The target was a DJ-1 family protein from Gammaproteobacteria.

Target sequence: MFFAIAPCWLKPLKQFHRSGRIVAAICAAPATVLVPHDIFPIGNMTGFPTLKDKIPAEQWQDKRVVWDARVKLLTSQGPGTAIDFGLKIIDLLVGREKAHEVASQLVMAAGIYNYYE

Starting minibinder sequence: QGPFVIKLPAGLSKKEREKEKKKLEKLLERSKKMSKSMRIMVRIIYKIFKIYLDNMDDDDDDDDVEVFIPPASPN

A model of the two together, with the target as the first chain:
């Protein structure tokens, strides 16, 4: 019998997935967290583009945000897709109207910073 | 050494909401050691989730999501 010493985040992640709740992962996390621990042996996903080779080819989708409702997995590629990712999480949890409200507040703040940076 | 994990539920008590806000503040602080692109990613996620948590109802909904953010760039 193998009682491997698992990282402290791994048991909650497996329990969360088994309970049918949404798991969301961005950037390197799909390739470095989800795949190595075989938490999603099926399910479409994406991740950081330079780590594509670490994700099974049959699961990889080259899209900014990938939602697989069968396994309740949301993944996204990285910094350039962070807004897409965050707003999709809110849309999935509480609906599109709330996501639009958050996006409206975010766009105003981001526009100010991006313009003068 | 593992991923930074945030739970983002559909509804939280005020106590639980403050706990998640504190996790978001810790994530933002850890991001100062990351590359510029990763700091931007974390700041965007932080802002989106903070706006959401600040406007959340005091509901006991069990729906939530765990968000996994890597501790550093993938290389």
């Amino acid at each position: 019998m193998f009682f491997a010493i698992a990282p402290c985040w791994l048991k909650p992640l497996k329990q969360f997935h088994r309970s049918g709740r949404i798991v969301a992962a961005i950037c390197a996390a799909p390739a470095t967290v989800l795949v190595p621990h075989d938490i999603f042996p099926i399910g479409n996903m994406t991740g950081f583009p330079t780590l594509k080779d670490k994700i099974p080819a049959e699961q990889w989708q080259d899209k900014r945000v990938v939602w697989d409702a069968r396994v309740k997995l949301l993944t996204s590629q990285g910094p350039g897709t962070a807004i897409d990712f965050g707003l999709k999480i809110i849309d999935l949890l509480v609906g599109r109207e709330k996501a639009h409200e958050v996006a409206s507040q975010l766009v105003m703040a981001a526009g100010i910073y991006n313009y003068y940076e | 050494q593992g991923p930074f994990v945030i739970k983002l539920p559909a509804g939280l008590s005020k106590k639980e909401r403050e706990k998640e806000k504190k996790k978001l503040e810790k994530l933002l602080e850890r991001s100062k050691k990351m590359s510029k692109s990763m700091r931007i990613m974390v700041r965007i996620i932080y802002k989106i989730f903070k706006i959401y948590l600040d406007n959340m109802d005091d509901d006991d909904d069990d729906d939530d999501v765990e968000v996994f953010i890597p501790p550093a760039s993938p290389n």

All structures and binding outcomes described here were predicted by computation, not measured.

The first candidate introduced F68L, and the verdict was a large improvement in predicted binding. Phe68, on the binder's second strand, had rested against target Leu13, Val23 and Ala25 while its backbone hydrogen-bonded to Ala24 and Ile26. Leucine gave up Val23 but kept the rest. Elsewhere, binder Ala10 reached target Leu93, and binder Tyr52 and Asn55 engaged target Lys98. The smaller hydrophobic side chain may have let the whole binder settle more comfortably. This candidate became the reference, the design on which further swaps were made.

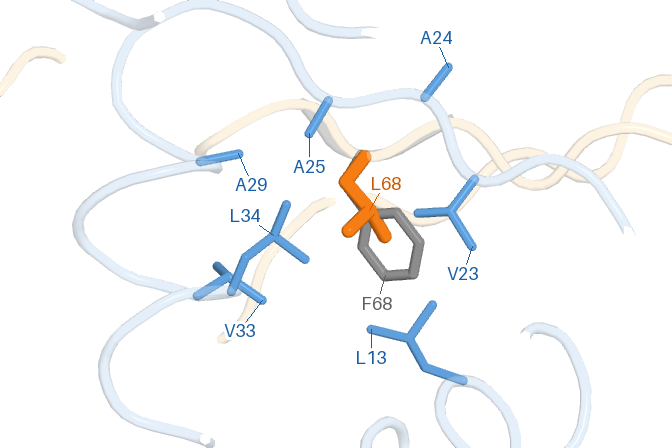
F68L beside target Leu13, Val23, Ala24 and Ala25, with the old side chain in gray, the new one in orange and target residues in blue. Here and below, any dashes link polar atoms that lie close in one sampled model; only those that persist from model to model count as bonds in the text.

Set against the reference, the S37Q candidate was predicted to bind about equally well. Ser37, in the binder's second helix, had leaned on target Pro79, whereas the longer glutamine only grazed it. That contact apparently contributed little, and the reference kept its serine.

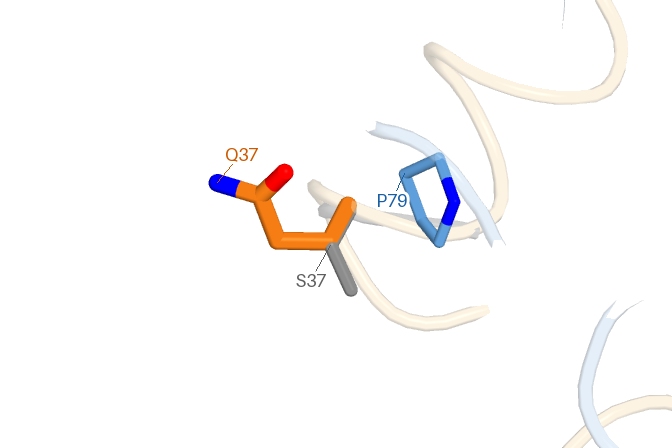
S37Q beside target Pro79.

The prediction for N55H was that it left binding essentially unchanged. Asn55, farther along the same helix, had made a backbone hydrogen bond to target Lys98 and a hydrogen bond to Gln105. Histidine kept the former and traded the latter for packing against target Glu101 and Gln105. The exchange seemed to be an even one, and it was not adopted.

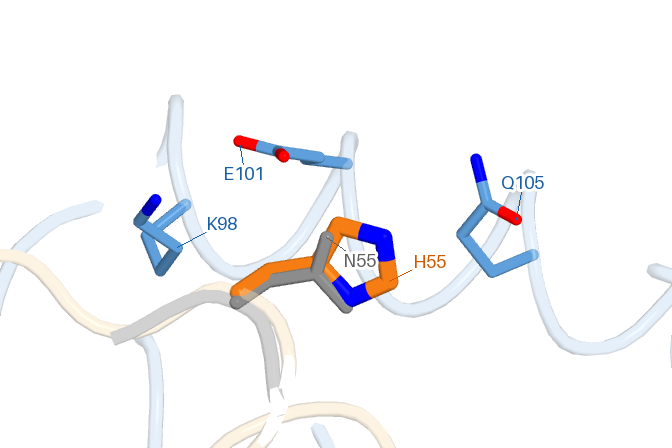
N55H with target Lys98, Glu101 and Gln105.

Engineered into the reference, F49E greatly loosened the modelled binding. Phe49, in the binder's second helix, had lain against target Ile89, but glutamate found no lasting partner. Binder Val67 also lost Ile89, and binder Ala10 and Tyr52 parted from target Leu93 and Lys98, respectively. A new contact between binder Leu68 and target Leu34 did not make up for this. A charged group probably could not recover the cost of shedding water beside this hydrophobic patch.

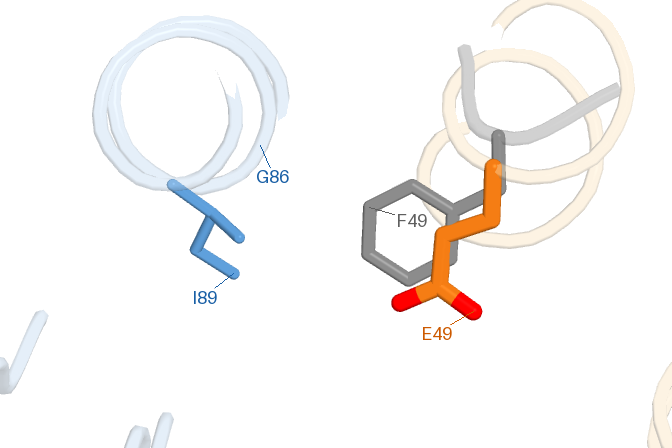
F49E near target Gly86 and Ile89.

When P9V was introduced, the computed verdict was a severe impairment. Pro9, on the binder's first strand, had only brushed target Leu93, and valine made no consistent contact, so the direct contacts did not explain the size of the loss. Some contacts formed elsewhere, but binder Ala10 left Leu93 and binder Ile45 left target Ile26 and Phe85. Proline restricts the backbone and may have been holding its neighbors in place.

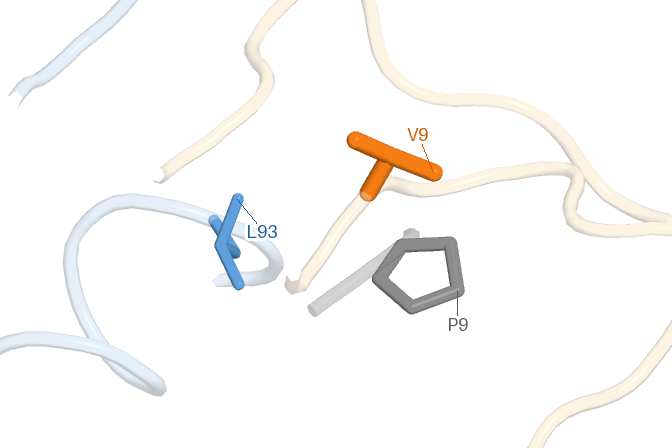
P9V near target Leu93.

Compared with the reference, the I44W candidate was expected to bind more weakly. Ile44, in the binder's second helix, had sat against target Ala82 and Ile83. Tryptophan kept Ile83 but left Ala82, reaching toward target Leu106 and Ala110, while the adjacent binder Ile45 lost target Ile26 and Phe85. The large double ring may have nudged the helix out of its seat, costing more than its extra reach gained.

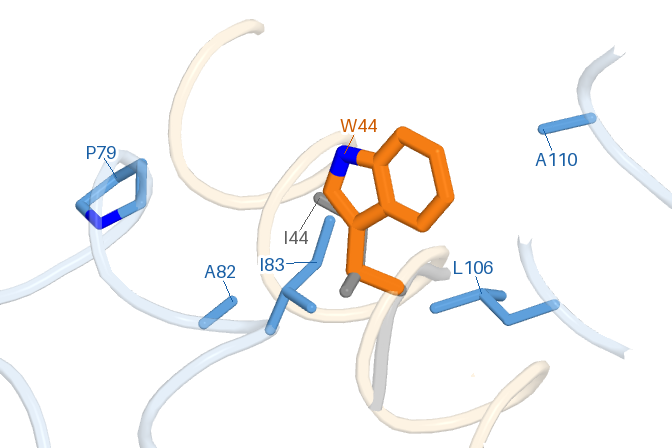
I44W among target Ala82, Ile83, Leu106 and Ala110.

The V65Y swap was predicted to weaken binding sharply. Val65, on the binder's second strand, had nestled among target Ile22, Ile89 and Leu93. Tyrosine held none of them steadily, and the binder shifted on the target, with binder Ile45 and Tyr52 losing contacts as well. The likely reason was that a hydrophobic recess suited to valine could not take a long aromatic side chain with a polar tip.

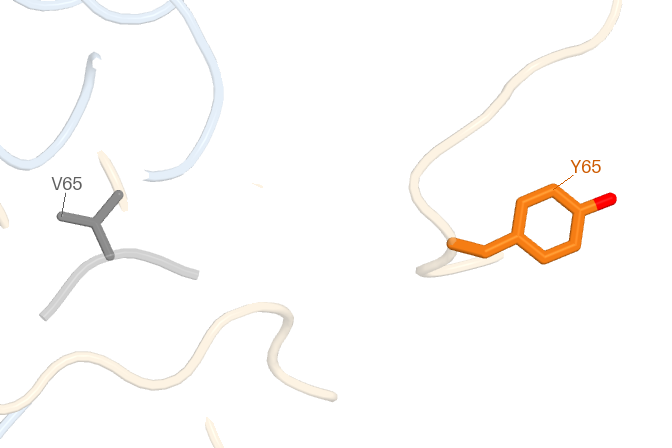
V65Y, with the old binder laid onto the new pose and no target residue near enough to draw.

Built into the reference, K7I made the computed binding much looser. Lys7, on the binder's first strand, had only skimmed target Phe16, while isoleucine settled against both Leu13 and Phe16. However, the binder changed position. Its Ile6 paired backbones with target Ala24, a partner of the second strand in the reference, and its Pro3, Ala10 and Tyr52 lost target Trp9, Leu93 and Lys98, respectively. A more hydrophobic first strand may have encouraged a competing arrangement, so that a local gain came at the expense of the wider interface.

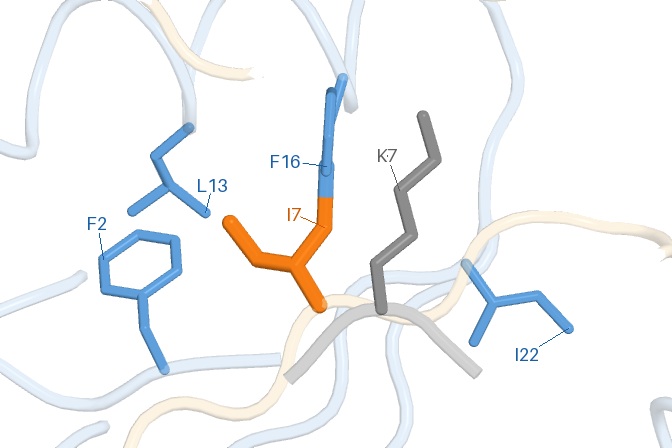
K7I with target Phe2, Leu13, Phe16 and Ile22, the old binder laid onto the new pose.

With F49D introduced, predicted binding was heavily impaired. Binder Phe49 had covered target Ile89, but the aspartate candidate could not be placed reliably on the target, so its contacts could not be read. Together with the glutamate result, this suggested that the site did not tolerate trading a hydrophobic ring for a negative charge.

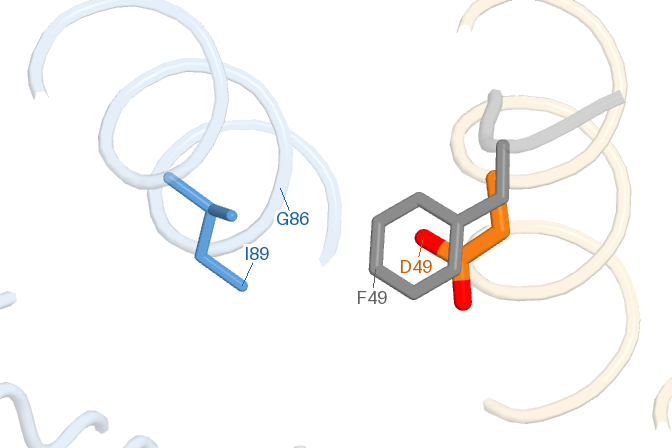
F49D with target Gly86 and Ile89.

The I44L candidate and the reference were predicted to bind about the same. Leucine met target Ala82 and Ile83 just as binder Ile44 had. The two side chains have similar volume and differ in where they branch, a distinction this site seemed not to register. Isoleucine stayed.

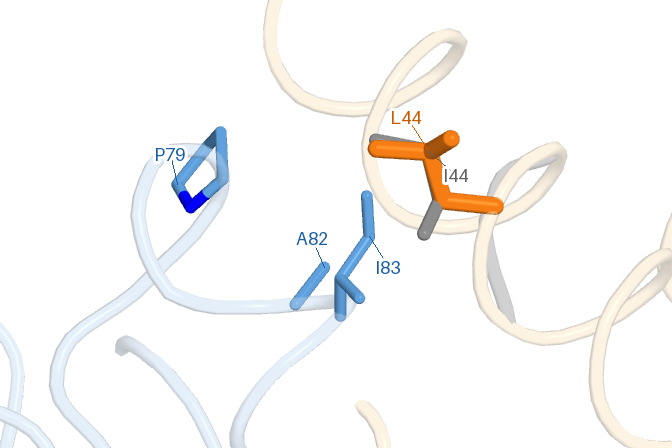
I44L beside target Pro79, Ala82 and Ile83.

The N55E swap was expected to weaken binding greatly. Glutamate hydrogen-bonded to target Gln105, as binder Asn55 had, and replaced the backbone hydrogen bond to target Lys98 with a salt bridge. It also brought its negative charge close to target Glu101, and binder Ala10, Tyr52 and Val67 lost contacts. Since the largely neutral histidine had been tolerated, charge repulsion and the missing backbone bond were plausible causes. A new salt bridge had to be judged together with its surroundings.

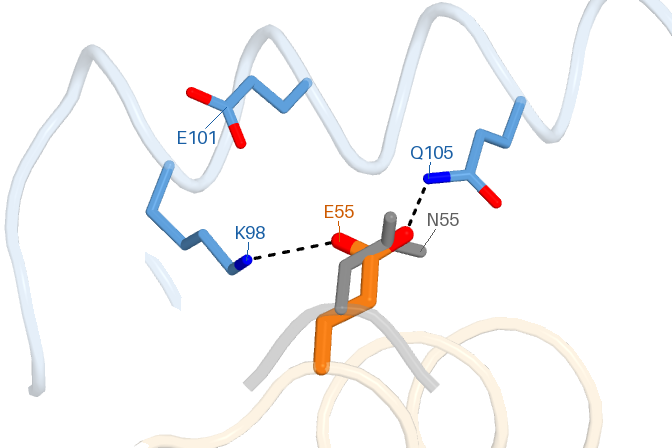
N55E among target Lys98, Glu101 and Gln105.

Placed in the reference, V67T loosened the modelled binding by a wide margin. Val67, on the binder's second strand, had pressed against target Phe85 and Ile89. Threonine kept no stable contact, and the binder moved. Threonine has nearly the shape of valine but carries a hydroxyl in place of a methyl group, so polarity in a hydrophobic site was the likeliest cause.

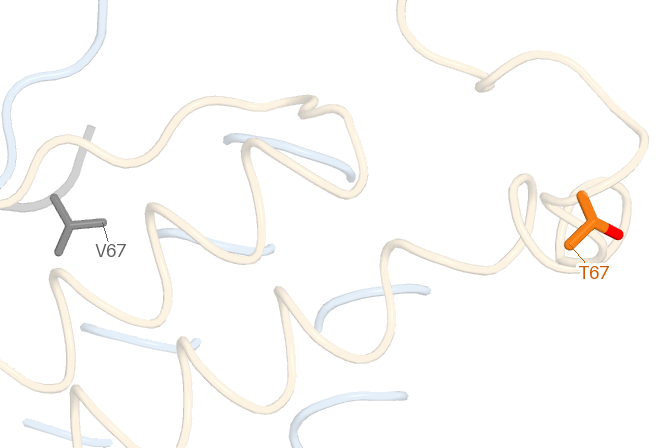
V67T, with the old binder overlaid on the new pose and no target residue within drawing distance.

For P70T, the predicted verdict was a large impairment. Pro70, in the loop after the binder's second strand, had rested on target Ile26, Cys27 and Ala28. Threonine instead touched target Ala25 and formed backbone hydrogen bonds with Ala24 and Ile26, the partners of binder Leu68 in the reference. Binder Ala10 and Ile45 also lost contacts. This suggested that the strand pairing had slipped. Proline lacks a backbone amide hydrogen and may have prevented such a slip.

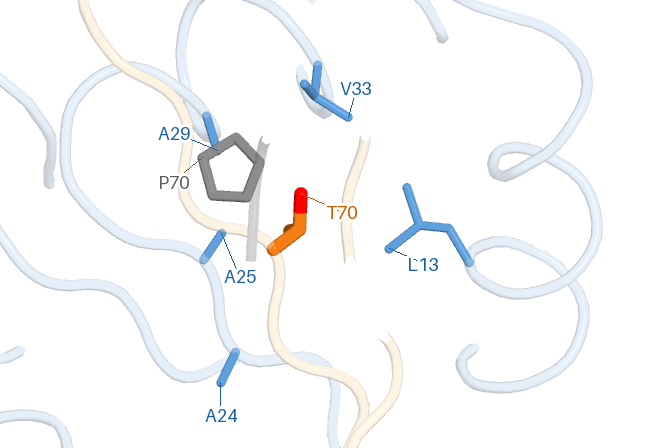
P70T with target Leu13, Ala24, Ala25, Ala29 and Val33.

Against the reference, the I44F candidate came out about level in computed binding. Phenylalanine preserved the contacts of binder Ile44 with target Ala82 and Ile83. An aromatic ring was therefore acceptable, which pointed to tryptophan's greater bulk as its likely problem. The reference was unchanged.

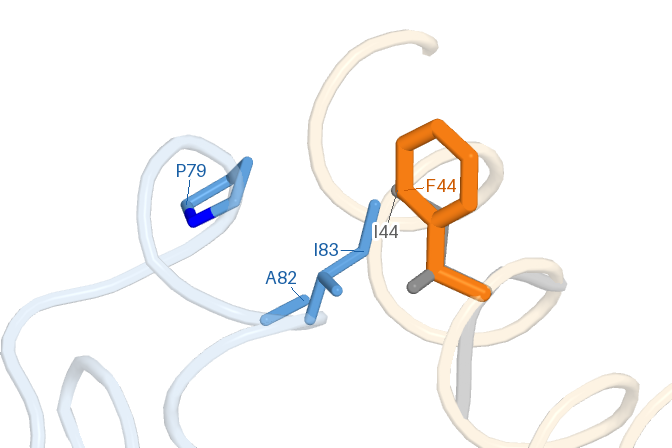
I44F next to target Pro79, Ala82 and Ile83.

The E66M swap was predicted to strengthen binding. Glu66, on the binder's second strand, had lain against target Leu13 and Phe16 while pairing its backbone with Ile22 and Ala24. Methionine kept all of these, although binder Ile45 and Asp64 lost their packing against target Ile26 and Arg21, respectively. With the partners at position 66 unchanged, the gain probably came from chemistry: a flexible, nonpolar side chain suits leucine and phenylalanine better than a charged one does. This candidate became the reference, carrying F68L/E66M.

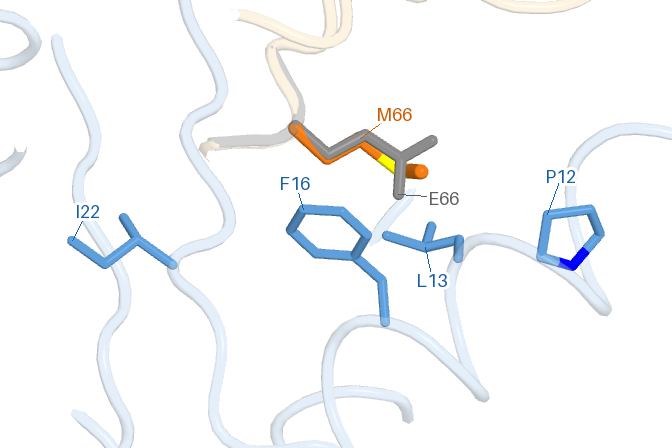
E66M among target Pro12, Leu13, Phe16 and Ile22.

Engineered into the new reference, I44T roughly preserved predicted binding. Threonine touched target Ala82 and Ile83, as binder Ile44 had. A hydroxyl was thus tolerated here, unlike at binder position 67, perhaps because this site was more open to water. The swap was not carried forward.

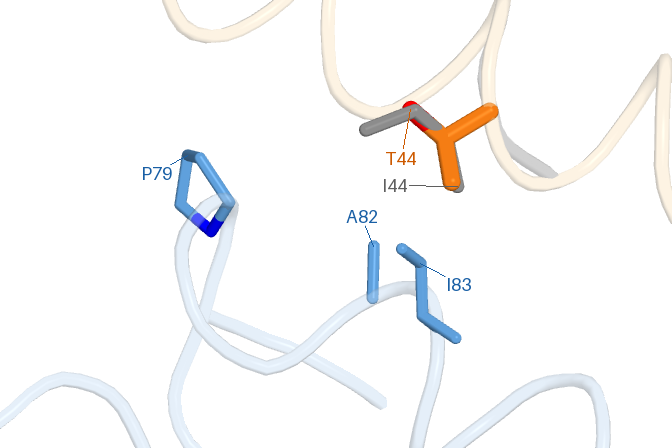
I44T beside target Pro79, Ala82 and Ile83.

The best design overall was F68L/E66M, which had a confidently modelled interface and was predicted to bind far better than the starting minibinder.

Final sequence: QGPFVIKLPAGLSKKEREKEKKKLEKLLERSKKMSKSMRIMVRIIYKIFKIYLDNMDDDDDDDDVMVLIPPASPN

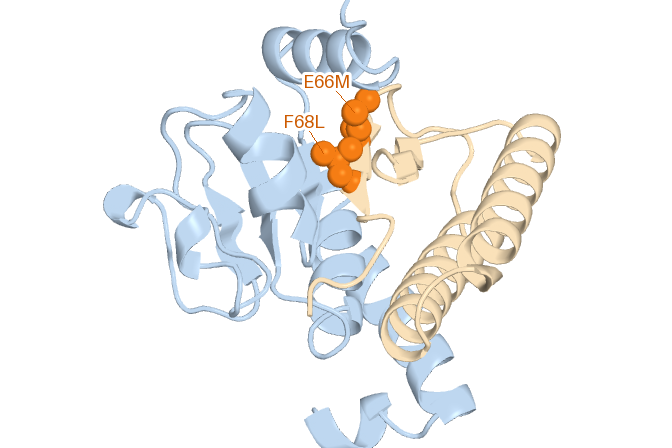
The whole final complex, with the target in pale blue, the binder in pale orange and the changed side chains, Met66 and Leu68, as orange spheres.

The predictions favored a binder that paired its second strand with the target backbone at Ile22, Ala24 and Ile26 and carried nonpolar side chains on both faces of that strand. On one face, the compact binder Val65 and Val67 suited the patch around target Phe85, Ile89 and Leu93. On the other, toward target Leu13, methionine was preferred to glutamate at binder position 66, and leucine to phenylalanine at 68.

Along the binder's second helix, the predictions favored hydrophobic Phe49 against target Ile89 and a neutral hydrogen-bonding residue, asparagine or histidine, at position 55. Binder position 44 accepted isoleucine, leucine, phenylalanine or threonine, and position 37 took serine or glutamine. Binder Met41, Ile48, Ile51 and Tyr52 also lined the interface, but their preferences went untested.

The binder changes to avoid, by these predictions, were negative charge at 49 or 55, a polar group at 67, and side chains as bulky as tyrosine at 65 or tryptophan at 44. The predictions also favored keeping binder Lys7, Pro9 and Pro70, which may have mattered less for what they touched than for how they kept the binder aligned on the target.